Interviewer: The target is bacterial 4-carboxymuconolactone decarboxylase: MSEERYRRGMEVRRAVLGDAHVDRAQERTTPFTEDFQSFITRYAWGEIWTRDGLDRRTRSCITLTALVALGHLEELRMHVRAAVRNGLTPEEIKEVLLQCAVYCGVPAANSAFAVAQEVLAEIEEEA

The starting nanobody, numbered sequentially along its chain, is: QVQLVETGGGLVQTGGSLRLSCKASGRTLWINGMGWFRQAPGKERDFVAKIRIGDGATTYADSVKGRFTISRDNASNMVYLLMNNLKPEDTAVYYCAADRKLRRDGTDPETYDYWGQGTQVTVSS

Modelled complex:
Amino acid sequence: MSEERYRRGMEVRRAVLGDAHVDRAQERTTPFTEDFQSFITRYAWGEIWTRDGLDRRTRSCITLTALVALGHLEELRMHVRAAVRNGLTPEEIKEVLLQCAVYCGVPAANSAFAVAQEVLAEIEEEA
Amino acid sequence: QVQLVETGGGLVQTGGSLRLSCKASGRTLWINGMGWFRQAPGKERDFVAKIRIGDGATTYADSVKGRFTISRDNASNMVYLLMNNLKPEDTAVYYCAADRKLRRDGTDPETYDYWGQGTQVTVSS
Repeated sequence: MSEERYRRGMEVRRAVLGDAHVDRAQERTTPFTEDFQSFITRYAWGEIWTRDGLDRRTRSCITLTALVALGHLEELRMHVRAAVRNGLTPEEIKEVLLQCAVYCGVPAANSAFAVAQEVLAEIEEEA
Repeated sequence: QVQLVETGGGLVQTGGSLRLSCKASGRTLWINGMGWFRQAPGKERDFVAKIRIGDGATTYADSVKGRFTISRDNASNMVYLLMNNLKPEDTAVYYCAADRKLRRDGTDPETYDYWGQGTQVTVSS
């Protein structure tokens, strides 16, 4: 049961964040951090992201918003890329960030636009 | 720097069906909508159908509602137009078009940034 949640969590984590990202995260895992990484895989990816109540596109919009509000810019970079993987277009990501300007404040949104612009440029260069 | 290539046109009898395909290639990341327009001889280019790439929302011209279905395959960058119960008035050159803007309607051909070369659909009696 716990092993199944881990396996399912890893499948979802790779689908949302991409294999290259997950491989790097696993390579950086140490004895100090491995329980935390296992927790993330089981409970974030295996339990929450697997629920049928909202689709992955909607979950991405919520996740982007929370990261902007809390100022977690490194995680925001990761989740802009994940949002594209989950089927959001750059214009839809723009709409999320515009919404954030109203409810999280212009300075937070400004930082988010800068991050998103960089990530979208990187994705286009890879294509 | 987006190329659109239509396939699937041809001759079909009244009441028949045809499926058009449009392959998008190039810098497709920034495309938000794709759709179909048609132009009969001596007429203006008319809106047929559009699909938004992100959420899949569809818009149809009244003249084709219930008969035509637009769909997409984002993995292959393909958009399809399934045309059922074809009538002689459906005879036209069908153009695939792509829009960089996120729009609710998107029925005006002037708002589309990229166009295919067109494929002929002929519906005979």

All structures and effects on binding here are computational predictions, not measurements.

In the first round, how does binding change with valine in place of the binder's Leu29 and asparagine in place of its Arg100?

Designer: Predicted binding erodes sharply. Leu29, in CDR1, rests against the target's Pro90, Ile123 and Glu124, while Arg100, in CDR3, only grazes the target's Glu91. The variant cannot be placed reliably on the target, and the effects of the two substitutions cannot be separated.

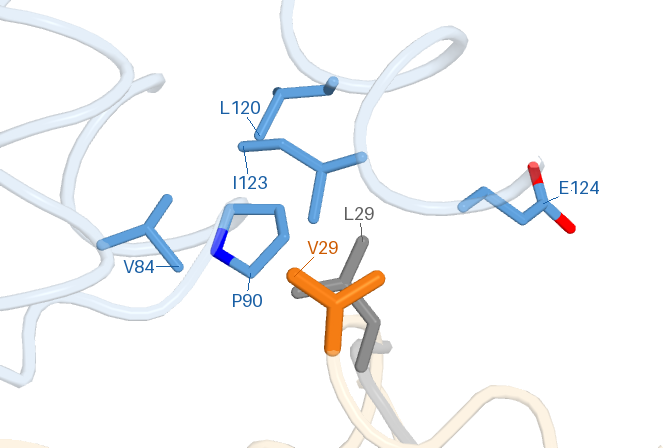
Valine in place of Leu29 near the target's Pro90, Ile123 and Glu124, with the old side chain gray, the new one orange and target residues blue. Each close-up shows one of several predicted models, with close polar atoms joined by dashes; some don't hold up in repeat predictions, and the text doesn't count them.

Interviewer: Does leucine in place of the binder's Ile53 outperform the parent sequence, our best design so far?

Designer: No, they are predicted to perform alike. Ile53, in CDR2, leans on Thr89 in a target loop. Leucine makes no consistent target contact, which suggests that this packing contributes little. Isoleucine stays.

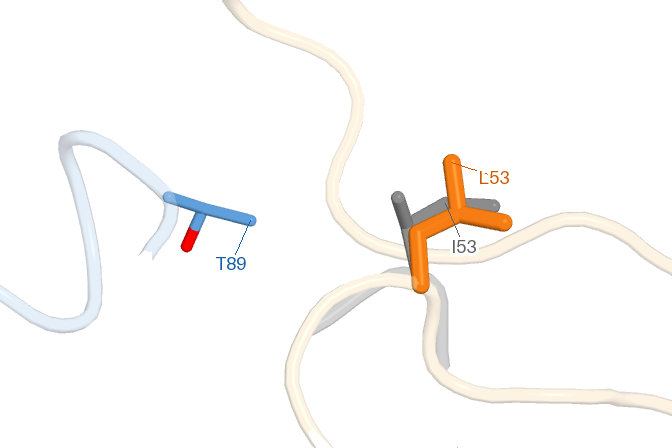
Leucine in place of Ile53, beside the target's Thr89.

Interviewer: What happens to predicted affinity with methionine in place of the binder's Trp30?

Designer: It falls steeply. Trp30, in CDR1, lies against the target's Pro90, Leu120 and Glu124 and hydrogen-bonds to that glutamate. With methionine, no dependable binding mode emerges, probably because it offers neither the broad ring nor the ring's hydrogen-bond donor.

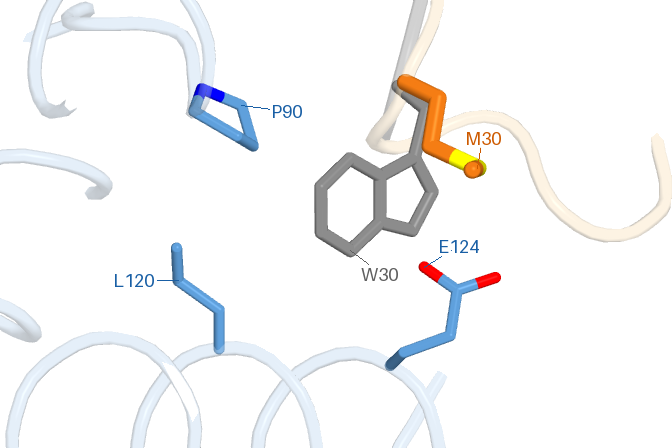
Methionine in place of Trp30, with the target's Pro90, Leu120 and Glu124.

Interviewer: How does isoleucine in place of the binder's Leu29 change binding?

Designer: It erodes predicted binding. Both side chains meet the target's Pro90, Ile123 and Glu124, so the contacts alone don't explain the loss. Branching next to the backbone may fit less comfortably here.

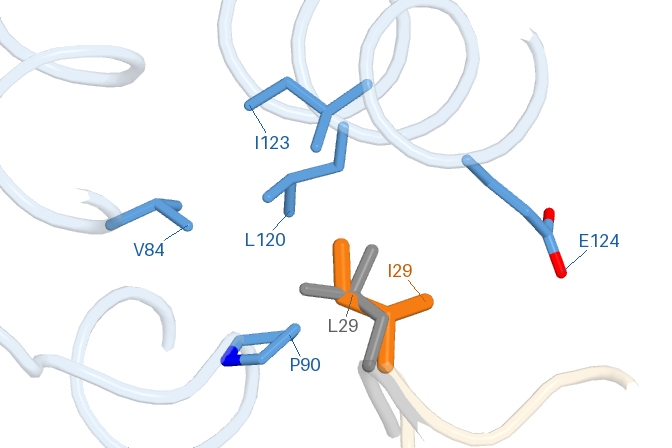
Isoleucine in place of Leu29, near the target's Pro90, Ile123 and Glu124.

Interviewer: Does threonine in place of the binder's Asp55 beat the parent sequence?

Designer: No, it is predicted to underperform. Either residue at this CDR2 position merely brushes the target's Arg57 and Glu92, leaving no clear cause in the contacts.

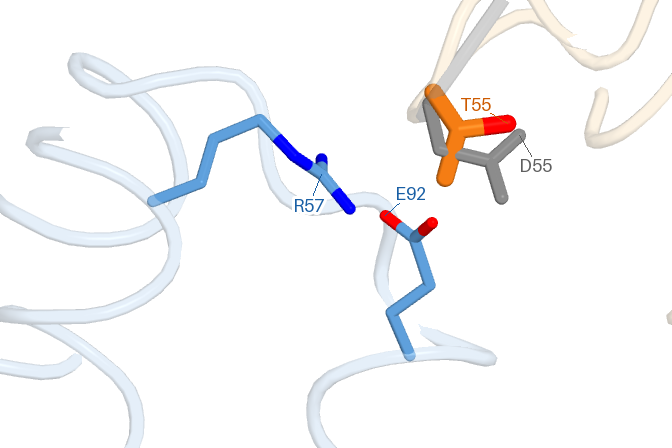
Threonine in place of Asp55, with the target's Arg57 and Glu92.

Interviewer: Describe the change in predicted affinity with arginine in place of the binder's Leu29.

Designer: It falls a long way, and the binder's placement becomes uncertain. Pairing with the target's Glu124 might seem attractive, but leucine also covers the nonpolar Pro90 and Ile123 there, and burying a charge against them is probably costly.

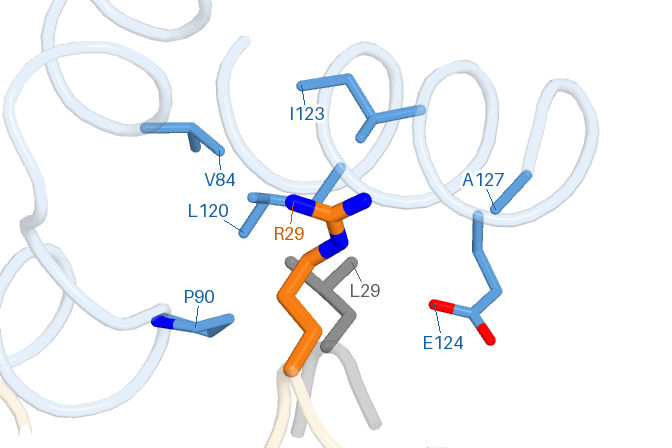
Arginine in place of Leu29, near the target's Pro90, Ile123, Glu124 and Ala127.

Interviewer: What does valine in place of the binder's Ile53 do to binding?

Designer: It leaves predicted binding about as is. Valine is one carbon smaller but still reaches the target's Thr89, so that carbon appears dispensable. The parent sequence is unchanged.

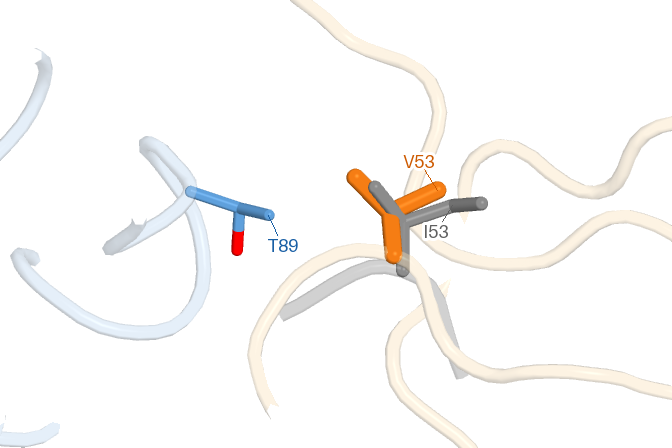
Valine in place of Ile53, beside the target's Thr89.

Interviewer: Does isoleucine in place of the binder's Leu102 outperform the parent sequence?

Designer: No, their computed binding is similar. Leu102, in CDR3, sits against the target's Glu92. Isoleucine touches the neighbouring Glu91 as well, but with no evident benefit, so leucine stays.

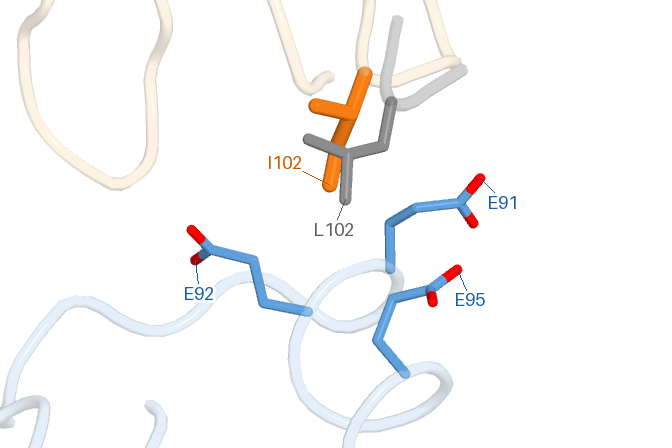
Isoleucine in place of Leu102, with the target's Glu91, Glu92 and Glu95.

Interviewer: How does predicted affinity respond to asparagine in place of the binder's Leu29?

Designer: It drops sharply, with no trustworthy bound arrangement. Asparagine is close to leucine in size, but its polar amide is probably a poor partner for the target's Pro90 and Ile123, whose side chains offer no hydrogen bonds.

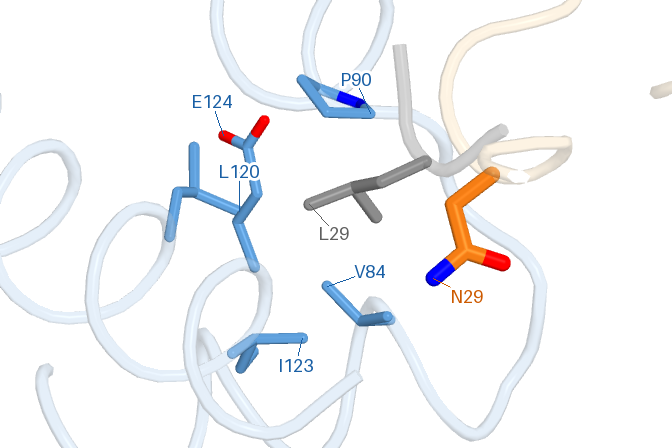
Asparagine in place of Leu29, near the target's Pro90, Ile123 and Glu124.

Interviewer: Explain briefly how methionine in place of the binder's Leu29 changes binding.

Designer: It boosts predicted binding. Methionine keeps leucine's contacts with the target's Pro90, Ile123 and Glu124 and adds Leu120. Its longer, flexible side chain seems to reach more of this largely nonpolar helical surface. Met29 enters the parent sequence.

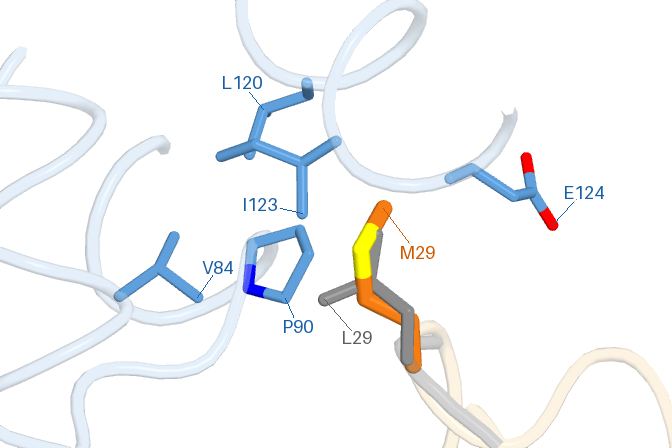
Methionine in place of Leu29, with the target's Pro90, Leu120, Ile123 and Glu124.

Interviewer: Does a binder with leucine in place of Ile31 and phenylalanine in place of Leu102 outperform that new parent sequence?

Designer: Yes, it is predicted to bind better. In the parent sequence, Leu102 now meets the target's Glu91 and Glu92. Phenylalanine keeps both, extends to Glu95 and adds a backbone hydrogen bond to Glu91. Its ring plausibly lies along the carbon stems of these glutamates. Position 31, in CDR1, only skims the target's Thr89 with either residue.

Elsewhere, the binder's Lys101 settles against the target's Glu91 and comes near its like-charged Lys94. The binder's Met29 and Asn32 lose their packing against the target's Pro90 and Thr89, respectively. The contacts change more at 102 than at 31, but this round isolates neither substitution. Both carry forward.

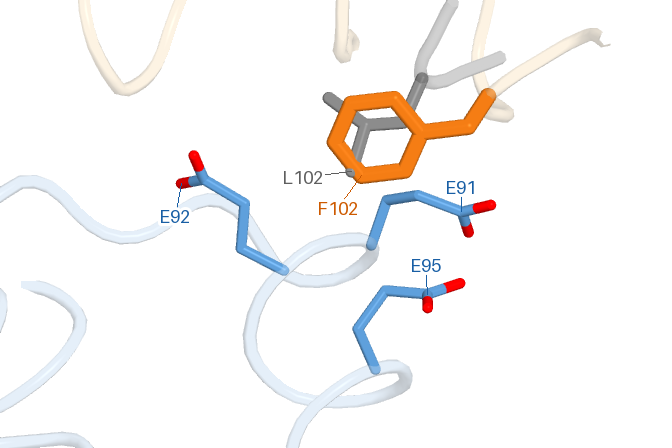
Phenylalanine in place of Leu102, with the target's Glu91, Glu92 and Glu95.

Interviewer: Describe the change in predicted affinity with arginine in place of the binder's Lys101.

Designer: It holds about steady. Both residues at this CDR3 position rest on the target's Glu91 and put a positive charge near its Lys94, so the balance of attraction and repulsion probably changes little. Lysine stays.

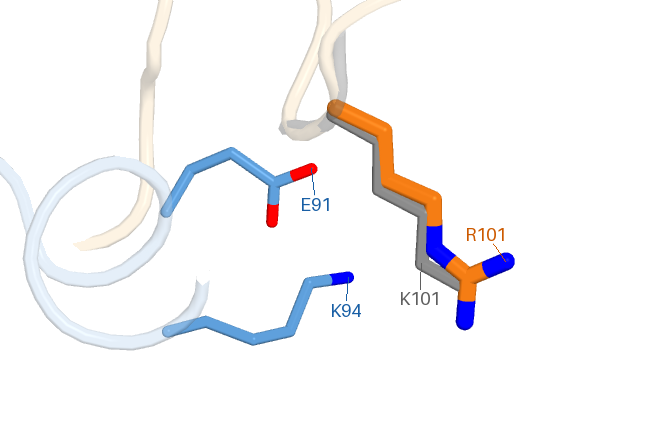
Arginine in place of Lys101, with the target's Glu91 and Lys94.

Interviewer: How does binding change with arginine in place of the binder's Gly54 and lysine in place of its Asp55?

Designer: Predicted binding erodes severely. Gly54, in CDR2, makes a backbone hydrogen bond to the target's Arg57, while Asp55 now lies near the target's like-charged Glu92. Lysine could in principle relieve that repulsion, but the variant yields no convincing complex. Two long, positive side chains may crowd the site or repel Arg57, though neither can be blamed individually.

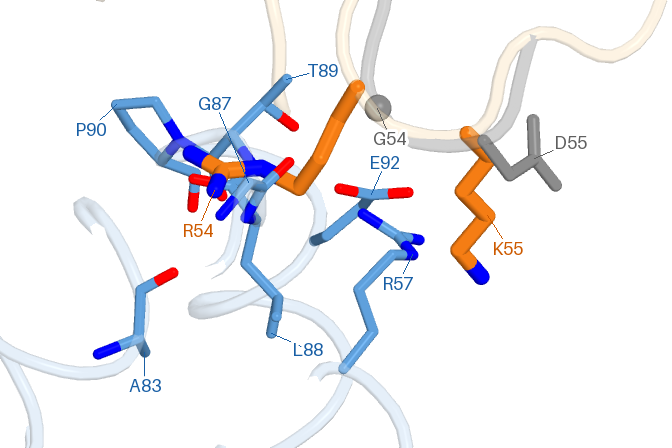
Arginine in place of Gly54 and lysine in place of Asp55, overlaid on the parent sequence's pose near the target's Arg57, Thr89 and Glu92.

Interviewer: Does serine in place of the binder's Trp30 outperform the parent sequence?

Designer: No, it is predicted to underperform by a wide margin, and its position on the target is unresolved. Serine can form hydrogen bonds, but is presumably too small to span the target's Pro90, Leu120 and Glu124 as tryptophan does.

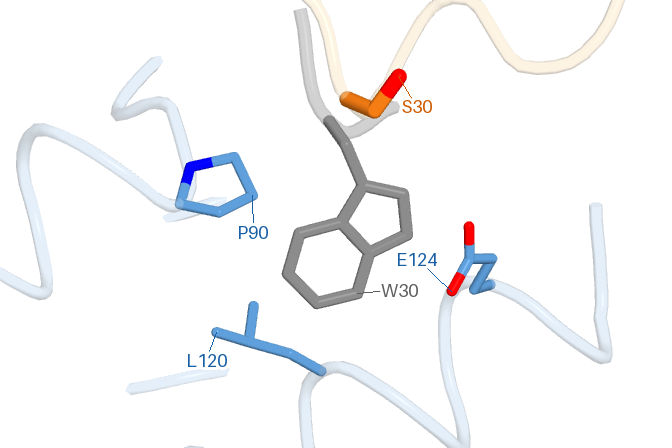
Serine in place of Trp30, with the target's Pro90, Leu120 and Glu124.

Interviewer: What happens to predicted affinity with phenylalanine in place of the binder's Met29?

Designer: It rises. Methionine touches the target's Leu120, Ile123 and Glu124. Phenylalanine holds those, regains Pro90 and reaches Val84, suggesting that its broad ring fills this hydrophobic patch more completely. Phe29 is kept.

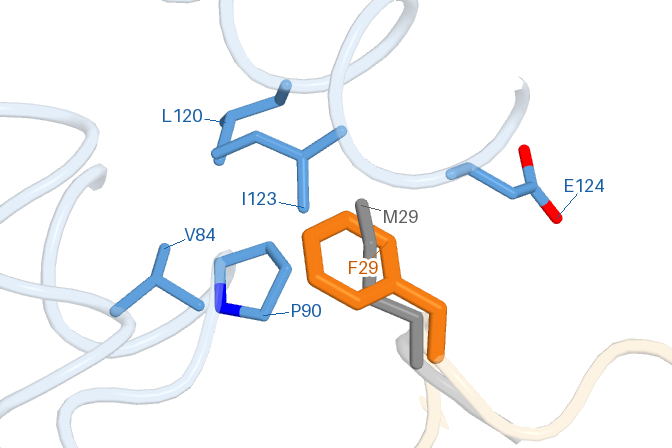
Phenylalanine in place of Met29, with the target's Val84, Pro90, Leu120, Ile123 and Glu124.

Interviewer: Which design comes out best overall?

Designer: The one carrying Phe29, Leu31 and Phe102, which has a confidently modelled interface and is predicted to bind far better than the starting nanobody: QVQLVETGGGLVQTGGSLRLSCKASGRTFWLNGMGWFRQAPGKERDFVAKIRIGDGATTYADSVKGRFTISRDNASNMVYLLMNNLKPEDTAVYYCAADRKFRRDGTDPETYDYWGQGTQVTVSS

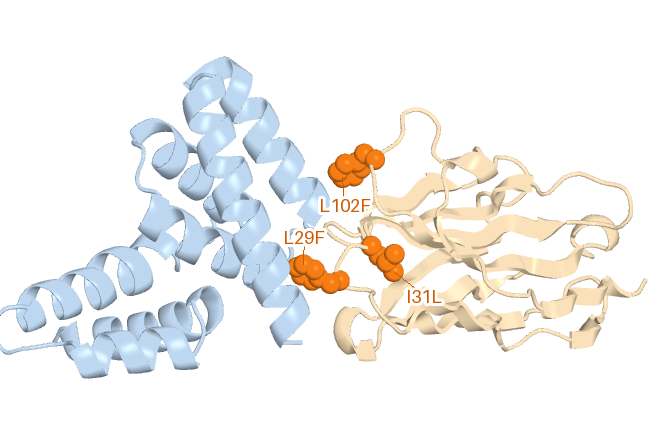
The whole final complex, with the target pale blue, the binder pale orange and side chains that differ from the start as orange spheres.

Interviewer: What does this target want from a binder?

Designer: The predictions favor large hydrophobic side chains in CDR1, set against the target's Val84, Pro90, Leu120 and Ile123. At binder position 29, phenylalanine does best, followed by methionine and then leucine. At 30, tryptophan is far ahead of methionine or serine. Polar contacts border this patch: the target's Glu124 takes a hydrogen bond from Trp30 and a salt bridge from the binder's Arg27, and the target's Thr89 hydrogen-bonds with the binder's Asn32.

Along the target's Glu91, Glu92 and Glu95, the favored design has Phe102, tested only together with Leu31. Its Arg52 forms a salt bridge with Glu92, and lysine or arginine serves about equally at 101. Binder position 53 accepts isoleucine, leucine or valine.

The predictions argue against isoleucine, asparagine or arginine at 29, and against valine there combined with asparagine at 100. They also favor keeping the binder's Gly54, with its backbone bond to the target's Arg57, and its Asp55, despite the nearby negative charge. Threonine at 55 lowers predicted binding, and arginine at 54 with lysine at 55 lowers it greatly.